User: The target is aminoglycoside phosphotransferase: MVTDTELIARAALAYLRTVGAAEPDLTRSRVVTGPTGTRYAALASSSGVPLIVYRFDPSGGQLRALKGVPEPVRSAYAAPDTAAA

The starting antibody Fv, with heavy (HC) and light (LC) chains each numbered sequentially, is: VH: EVQLVQSGAEVKKPGASVKVSCKASGYTFTDYFMHWVRQAPGQGLEWIGGIIPVNGTTKYRQKFQGRVTMTADTSTSTVYMELSSLRSEDTAVYYCARHPFLAFEIKDLRYDVVWGQGTLVTVSS VL: DVQVTQSPSSLSASVGDRVTITCRSSQSLLSIPGIDFLSWYLHKPGKAPQLLIYEASNRASGVPDRFSGSGSGTDFTLTISSLQPEDFATYYCMQSRSAPWTFGQGTKVEIK

In silico complex, binder last:
């Protein structure tokens, strides 16, 4: 029920409450769904580089910041046409 | 109960270093942003820098760049601030604080800042 | 760096007075999601700072209704509608829109 747009907006608010090095570009930020259906909110810079990634936990409705960039997100941002979606 | 407990007061000579700890309890440590603020005698509040514990990202006020290091130990839920090359003007009460970061239910956007009790660092020749 | 400047630096007031403190930012604190990253803190000697207002106008949990925040962009105001004895303290605005985060110089509210 939580939309991709809502996940990105909430992830952006959380990141902007920190001292993140760059402001996220919402046109480059998106939800990536992994092979098991896990949804990730990826915040990206204007150059299309992931700044921080959140994993969505539907059981509690929580977004949690990850230590790094998980493989589904890394793959999605490596492809030349994914930033247009 | 959410708590931040800081290490005790320190007396240092100019040129020395100090490392202040801030142990967190009562919440998921990696879900929050942590930052440090100090107040020298007769002065206002001064932001020093902050750390995102989950990935170790740090940012420091420029005047402290090169002299301050902030680290987080997720296994002990503790943040550290180390300030080197101490000067008399570094005499201050140093506070750690937990600033809001998204790690709560999507529908619950409560905004809390939790402070440690403060650590007096005295630098005297 | 973003600078924030408070006015006045100090004031004397009586219990029951309406007090206003202003904070001006050198750059807009309004962000992409439409939120101003400006907060107000109360600070008493020997105690940790206490959050009063976050994101310009939201009262923090447990903060009495007499405290309110207003403004957007570069100009912000903290209002205490009826000053109480426990309100004699130093007040700080802080911008958290852009690192490094910066505090105003403080406004000391003293009993007249």
């Amino acid at each position: 029920m939580v939309t991709d747009t809502e996940l990105i907006a909430r992830a952006a608010l959380a990141y902007l409450r920190t001292v993140g090095a760059a402001e996220p570009d919402l046109t480059r930020s998106r939800v990536v769904t992994g092979p098991t259906g896990t949804r990730y909110a990826a915040l990206a810079s204007s150059s299309g580089v992931p700044l921080i990634v959140y994993r969505f936990d539907p059981s509690g409705g929580q977004l949690r910041a990850l230590k790094g960039v998980p493989e589904p997100v890394r793959s999605a941002y490596a492809a030349p046409d994914t930033a247009a979606a | 109960e959410v708590q931040l407990v800081q290490s005790g007061a320190e007396v240092k000579k100019p040129g020395a270093s100090v490392k202040v700890s801030c142990k967190a309890s009562g919440y998921t440590f990696t879900d929050y942003f942590m930052h440090w603020v100090r107040q020298a005698p007769g002065q206002g509040l001064e932001w020093i820098g902050g750390i995102i514990p989950v990935n170790g990202t740090t940012k420091y006020r420029q005047k402290f760049q090169g002299r301050v290091t902030m680290t987080a130990d997720t296994s002990t839920s503790t943040v550290y601030m180390e300030l080197s090359s101490l000067r008399s003007e570094d005499t201050a009460v140093y506070y750690c604080a937990r600033h809001p970061f998204l790690a709560f239910e999507i529908k619950d956007l409560r905004y809390d800042v939790v402070w440690g009790q403060g650590t007096l660092v005295t630098v005297s020749s | 760096d973003v600078q924030v400047t408070q006015s006045p630096s100090s004031l004397s007031a009586s219990v029951g007075d309406r007090v206003t403190i202003t904070c001006r930012s050198s750059q807009s604190l309004l962000s992409i999601p439409g939120i101003d990253f400006l907060s107000w803190y109360l600070h008493k000697p020997g105690k940790a700072p206490q959050l009063l207002i976050y994101e310009a106008s939201n009262r923090a949990s447990g903060v009495p209704d007499r405290f309110s925040g207003s403004g957007s962009g570069t100009d912000f105001t903290l209002t205490i509608s009826s000053l109480q004895p426990e309100d004699f303290a130093t007040y700080y605005c802080m911008q958290s829109r852009s690192a490094p985060w910066t505090f105003g110089q403080g406004t000391k509210v003293e009993i007249k």

Advisor: All structures and binding effects here are computed predictions, with no experimental measurements behind them.

User: My colleague expects HC I52V to bind more poorly than the starting design. Is that true?

Advisor: No, predicted binding is comparable. Shortening this CDR-H2 side chain loses its packing against target T18, while HC K59 picks up target G20. The start remains the incumbent, our best design so far.

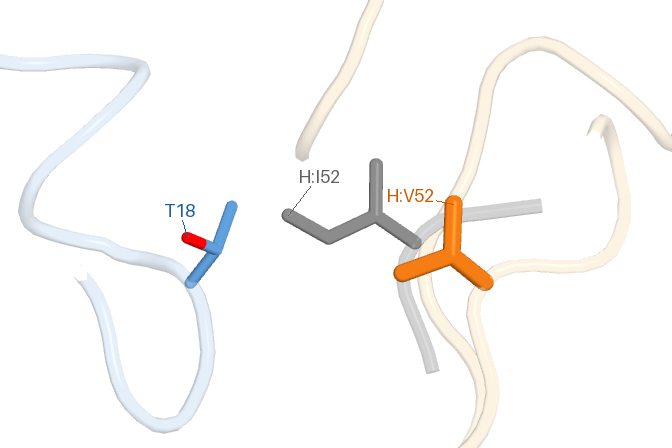
HC I52V beside target T18, with the old side chain gray, the new one orange and the target blue. Dashes in these pictures mark polar contacts in a single prediction; a bond that most other predictions lack is treated as absent in the text.

User: Any binding benefit from HC D31R?

Advisor: No predicted benefit and no harm, so the incumbent stays. In CDR-H1, a salt bridge with target R64 gives way to neighboring positive charges. New backbone hydrogen bonds, from HC D108 to target R10 and HC R110 to target R17, may compensate.

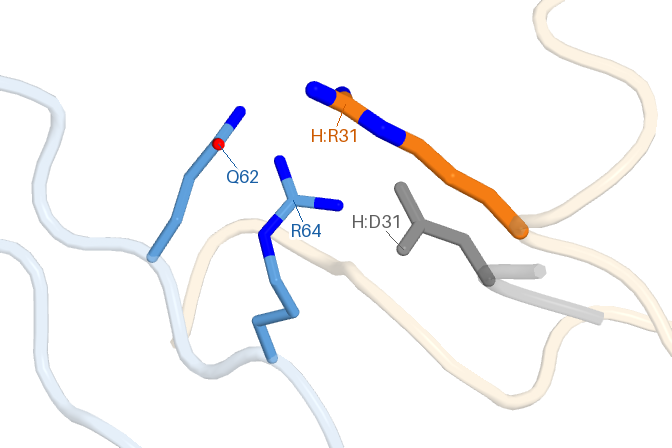
HC D31R with target Q62 and R64.

User: Imagine changing only HC F104N. How would affinity compare?

Advisor: Predicted affinity is lower, so the mutation is dropped. The CDR-H3 phenylalanine only grazes target G61, Q62 and L63, and the asparagine design cannot be placed reliably, leaving the loss unexplained.

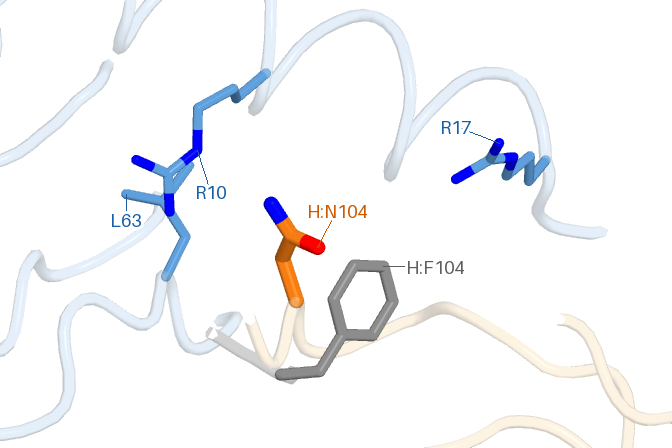
HC F104N with target R10, R17 and L63.

User: Should HC L102H go into affinity maturation?

Advisor: No, it is predicted to undermine binding. This CDR-H3 leucine lightly touches target Y54 and L63. Polar histidine may suit those neighbors less well, but its binding arrangement is uncertain.

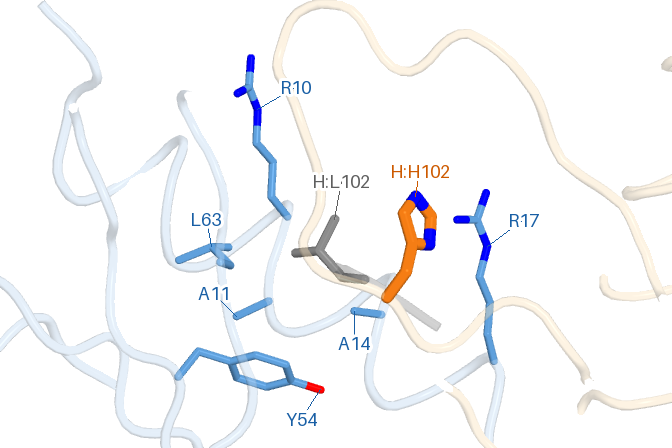
HC L102H with target R10, A11, A14, R17, Y54 and L63.

User: Is my colleague right to expect weaker binding from HC F104A?

Advisor: No, modelled binding is comparable, and the incumbent stands. Alanine skims target R10, G61 and Q62, much as phenylalanine skims G61, Q62 and L63. The ring seems to contribute little in this design.

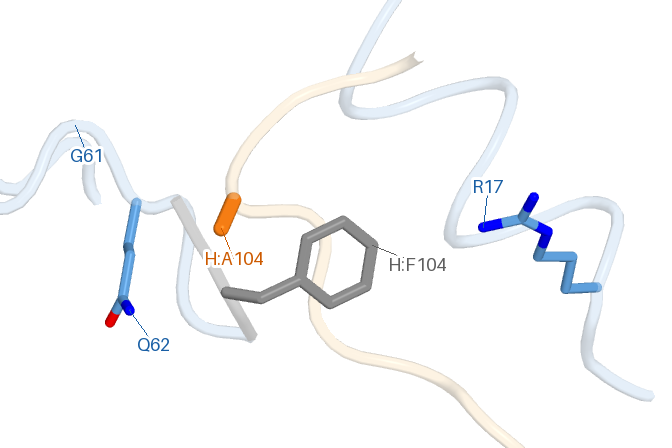
HC F104A with target R17, G61 and Q62.

User: Does LC F37W bring any benefit?

Advisor: Yes, a predicted benefit, making this design the incumbent. Both CDR-L1 rings rest against L13, L16 and R17 on the target helix. The larger indole may cover that surface more fully, though the unchanged partners do not establish why it helps.

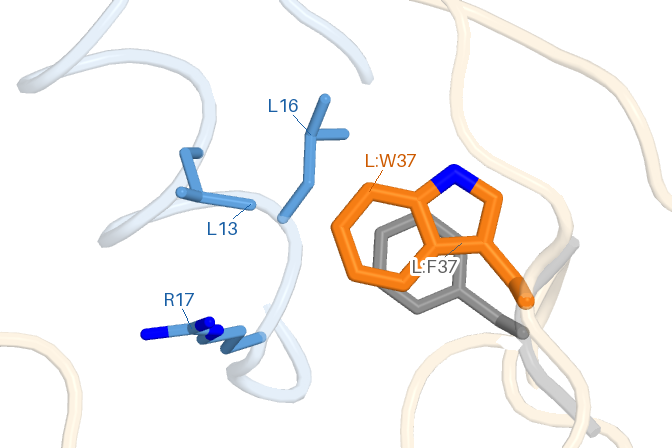
LC F37W with target L13, L16 and R17.

User: Suppose a design differs from that incumbent only by HC V54K. How does it compare?

Advisor: Its computed affinity is far lower, so valine stays. That CDR-H2 valine lies against target K67. Lysine could introduce charge repulsion, although there is no dependable pose to confirm it.

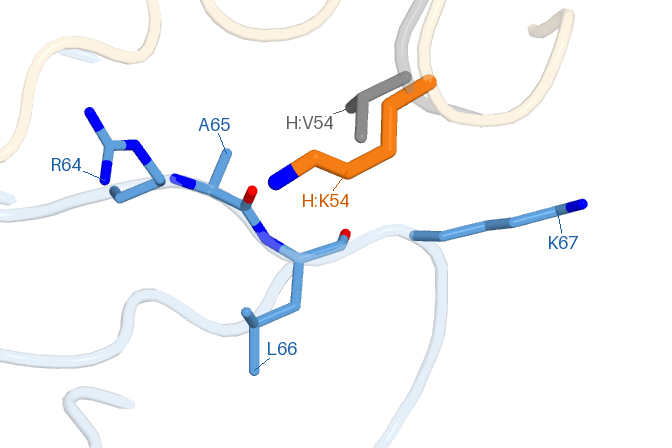
HC V54K laid onto the earlier design's pose, with target R64, A65, L66 and K67.

User: Should HC F33R, HC V54Q and LC Y54W go forward together?

Advisor: No, they are predicted to undermine binding severely. In the incumbent, HC F33 in CDR-H1 meets target T18, HC V54 meets target K67, and framework LC Y54 brushes target R17. The variant has no reliable placement, and no single mutation can be blamed.

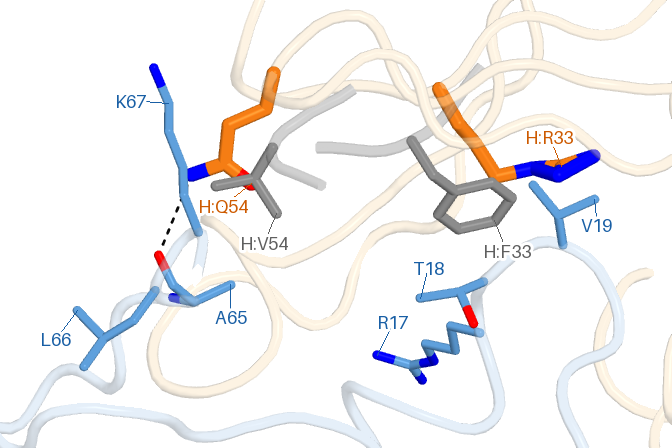
HC F33R and HC V54Q with target R17, T18, V19, A65, L66 and K67.

User: My colleague thinks LC P33L weakens binding. What is your opinion?

Advisor: It is predicted to bind more strongly and joins LC W37 in the incumbent. The CDR-L1 proline scarcely reaches target A9, L13 and L16, whereas leucine settles against A12, L13 and L16. Better coverage of this hydrophobic helix face plausibly outweighs the contacts lost between HC V54 and target K67, and between LC W101 and target R17.

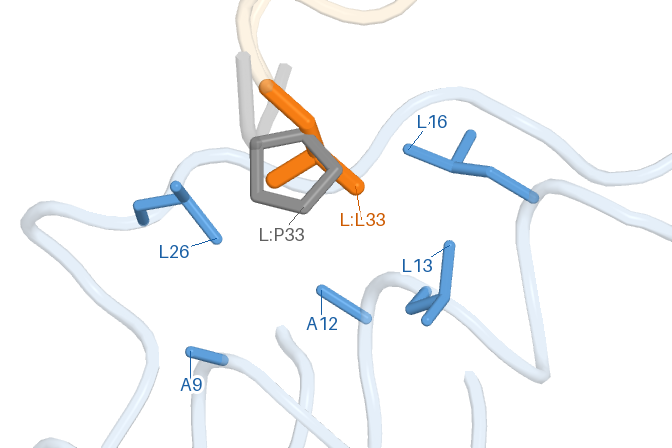
LC P33L with target A9, A12, L13, L16 and L26.

User: Any gain from HC F104I?

Advisor: None, it is a predicted liability and is set aside. In the current incumbent, phenylalanine packs against target R10, A14, Y54 and L63. Isoleucine keeps the backbone hydrogen bond with L63 but loses the packing there, and HC A103 leaves target R64. These losses may outweigh a new hydrogen bond from HC E105 to target Q62.

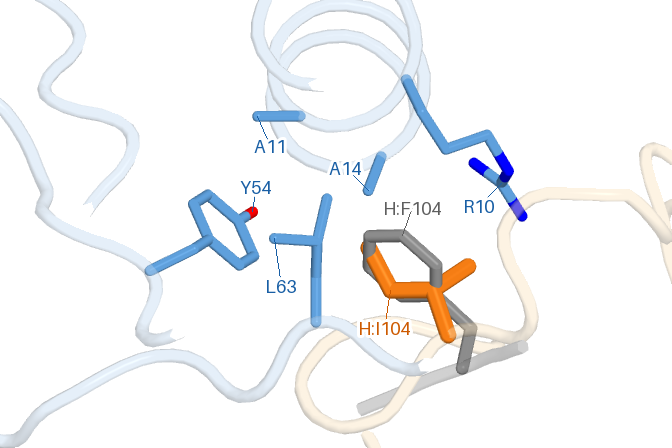
HC F104I with target R10, A11, A14, Y54 and L63.

User: Imagine combining HC K59L, HC L109D and LC W37I. What happens to affinity?

Advisor: It is predicted to fall, so the incumbent holds. HC L59 in CDR-H2 keeps target V19 and adds A21. HC D109 in CDR-H3 trades packing on target R10 and a backbone hydrogen bond to R17 for an R17 salt bridge. LC I37 loses steady contact with target L13, L16 and R17.

Among other shifts, HC L102 loses its backbone bond to target A65. Removing the LC ring is a plausible cost, but this design does not isolate it.

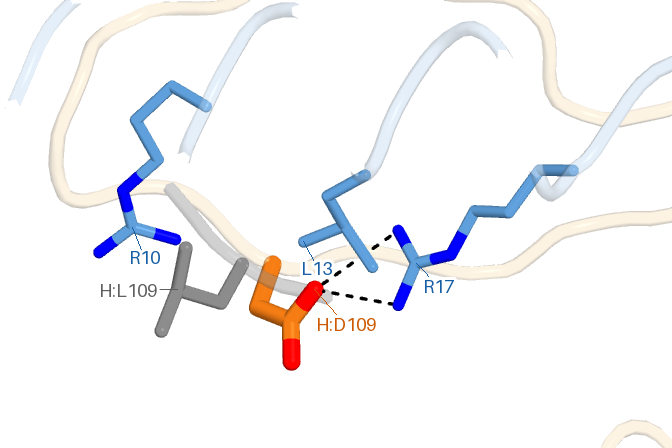
HC L109D with target R10, L13 and R17.

User: Do HC F104I, HC R110S and LC I32K belong in the maturation round as a set?

Advisor: No, modelled binding is far weaker. HC I104 retains packing only on target R10 and L63, without the L63 backbone bond. HC S110 loses a faint contact with target R17. In CDR-L1, isoleucine's packing against target L16, E23 and L26 dwindles to lysine grazing E23. The backbone bond from HC L102 to target A65 also goes, so the damage may be spread across both chains.

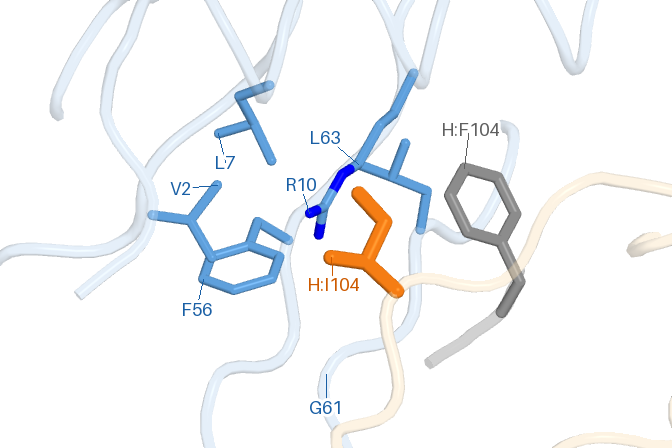
HC F104I, with the old binder laid onto the new pose, near target V2, L7, R10, F56, G61 and L63.

User: My colleague expects poorer binding from HC A103S, HC Y111F and LC E55R together. Do you agree?

Advisor: Yes, predicted binding is much poorer, and none is kept. In the incumbent, HC A103 contacts target R64, while HC Y111 packs against target R17 and LC E55 in CDR-L2 forms a salt bridge with it. Reversing that charge could repel R17, but the pose is uncertain and the three effects cannot be separated.

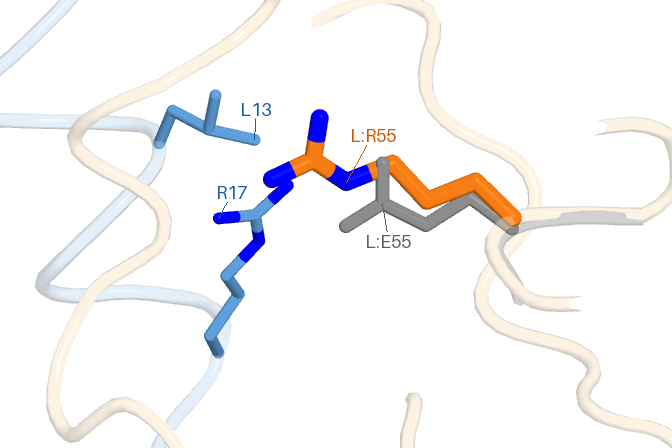
LC E55R laid onto the earlier design's pose, with target L13 and R17.

User: Is there any benefit in HC V54L?

Advisor: Neither benefit nor harm is predicted, so valine remains. Leucine turns a glancing contact with target K67 into packing, and HC I106 gains target V2, apparently to little effect.

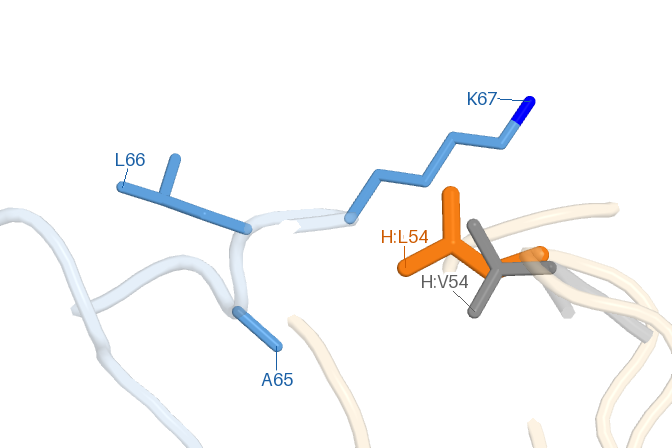
HC V54L with target A65, L66 and K67.

User: Picture the incumbent with HC F33V, HC F101G and HC F104I. How would affinity compare?

Advisor: Predicted affinity is far higher, and this becomes the incumbent. HC V33 keeps target T18 but releases V19, which HC H35 now contacts. HC G101 exchanges packing on target T18 and I52 for a backbone hydrogen bond to target Y54. HC I104 swaps target Y54 for L13, retaining R10, A14 and L63, backbone bond included.

Elsewhere, HC D31 gains packing on target R64, while HC A103, E105 and D108 lose contacts. Removing bulky rings may let CDR-H3 settle differently, but the credit belongs to the combination, especially as HC F104I alone ranks worse.

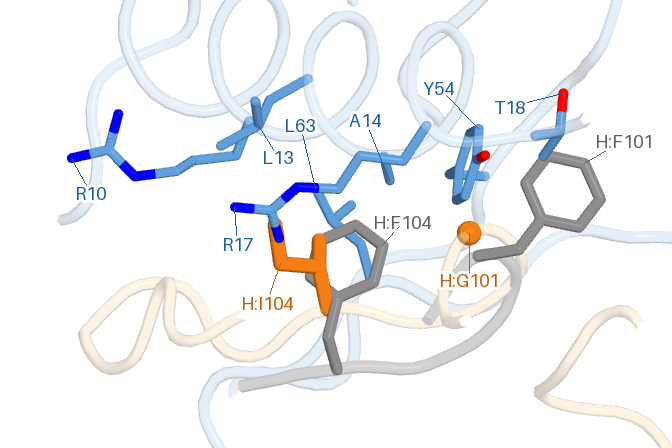
HC F104I and HC F101G with target R10, L13, A14, R17, T18, Y54 and L63.

User: Should HC I106W be carried into maturation?

Advisor: No, it is expected to weaken binding. This CDR-H3 isoleucine nestles among target V2, E6, L7, R10, F56, G61 and L63. Tryptophan keeps the backbone bond with G61 but loses F56, L63 and the hydrogen bond to R10, and HC I104 also loses target R10. The indole is probably too bulky for this site.

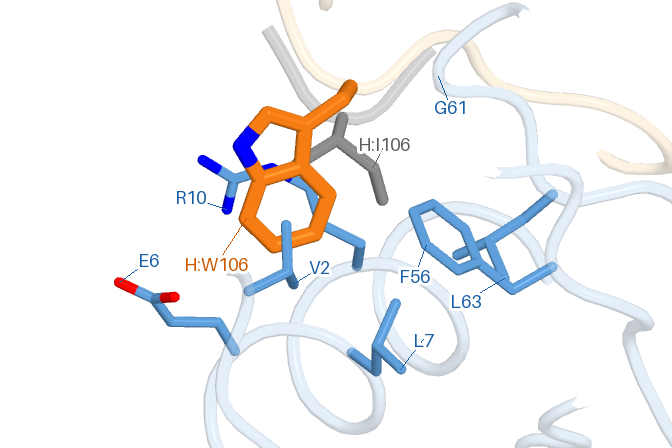
HC I106W with target V2, E6, L7, R10, F56, G61 and L63.

User: Which design ranks best overall?

Advisor: The one carrying HC F33V, F101G and F104I with LC P33L and F37W. Its predicted binding is far better than the start's, and its interface is confidently modelled: VH: EVQLVQSGAEVKKPGASVKVSCKASGYTFTDYVMHWVRQAPGQGLEWIGGIIPVNGTTKYRQKFQGRVTMTADTSTSTVYMELSSLRSEDTAVYYCARHPGLAIEIKDLRYDVVWGQGTLVTVSS VL: DVQVTQSPSSLSASVGDRVTITCRSSQSLLSILGIDWLSWYLHKPGKAPQLLIYEASNRASGVPDRFSGSGSGTDFTLTISSLQPEDFATYYCMQSRSAPWTFGQGTKVEIK

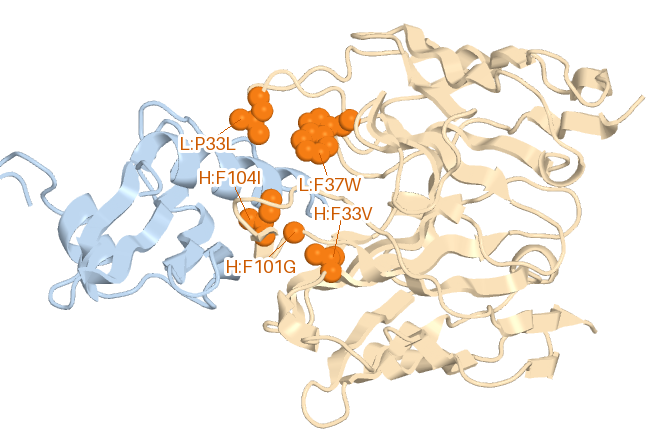
The final complex, with the target pale blue, the binder pale orange and side chains that differ from the start as orange spheres.

User: What does this target want from a binder?

Advisor: The predictions favor hydrophobic coverage of the target helix and adjoining loop by CDR-L1, with aliphatic LC I32 and L33 and a large aromatic at LC 37. In CDR-H3, they favor aliphatic HC L102, I104 and I106, whose backbones bond to target strand residues A65, L63 and G61. HC I104 is favored only alongside the smaller HC V33 and G101.

The best design also pairs LC E55 with target R17, LC R97 with target E23, and HC D31 with target R64, though that last pair appears dispensable in the starting design.

The predictions argue against lysine at HC 54, histidine at HC 102, asparagine at HC 104 and tryptophan at HC 106. Lysine at LC 32, isoleucine at LC 37 and arginine at LC 55 also look risky, although that evidence comes only from combined mutations.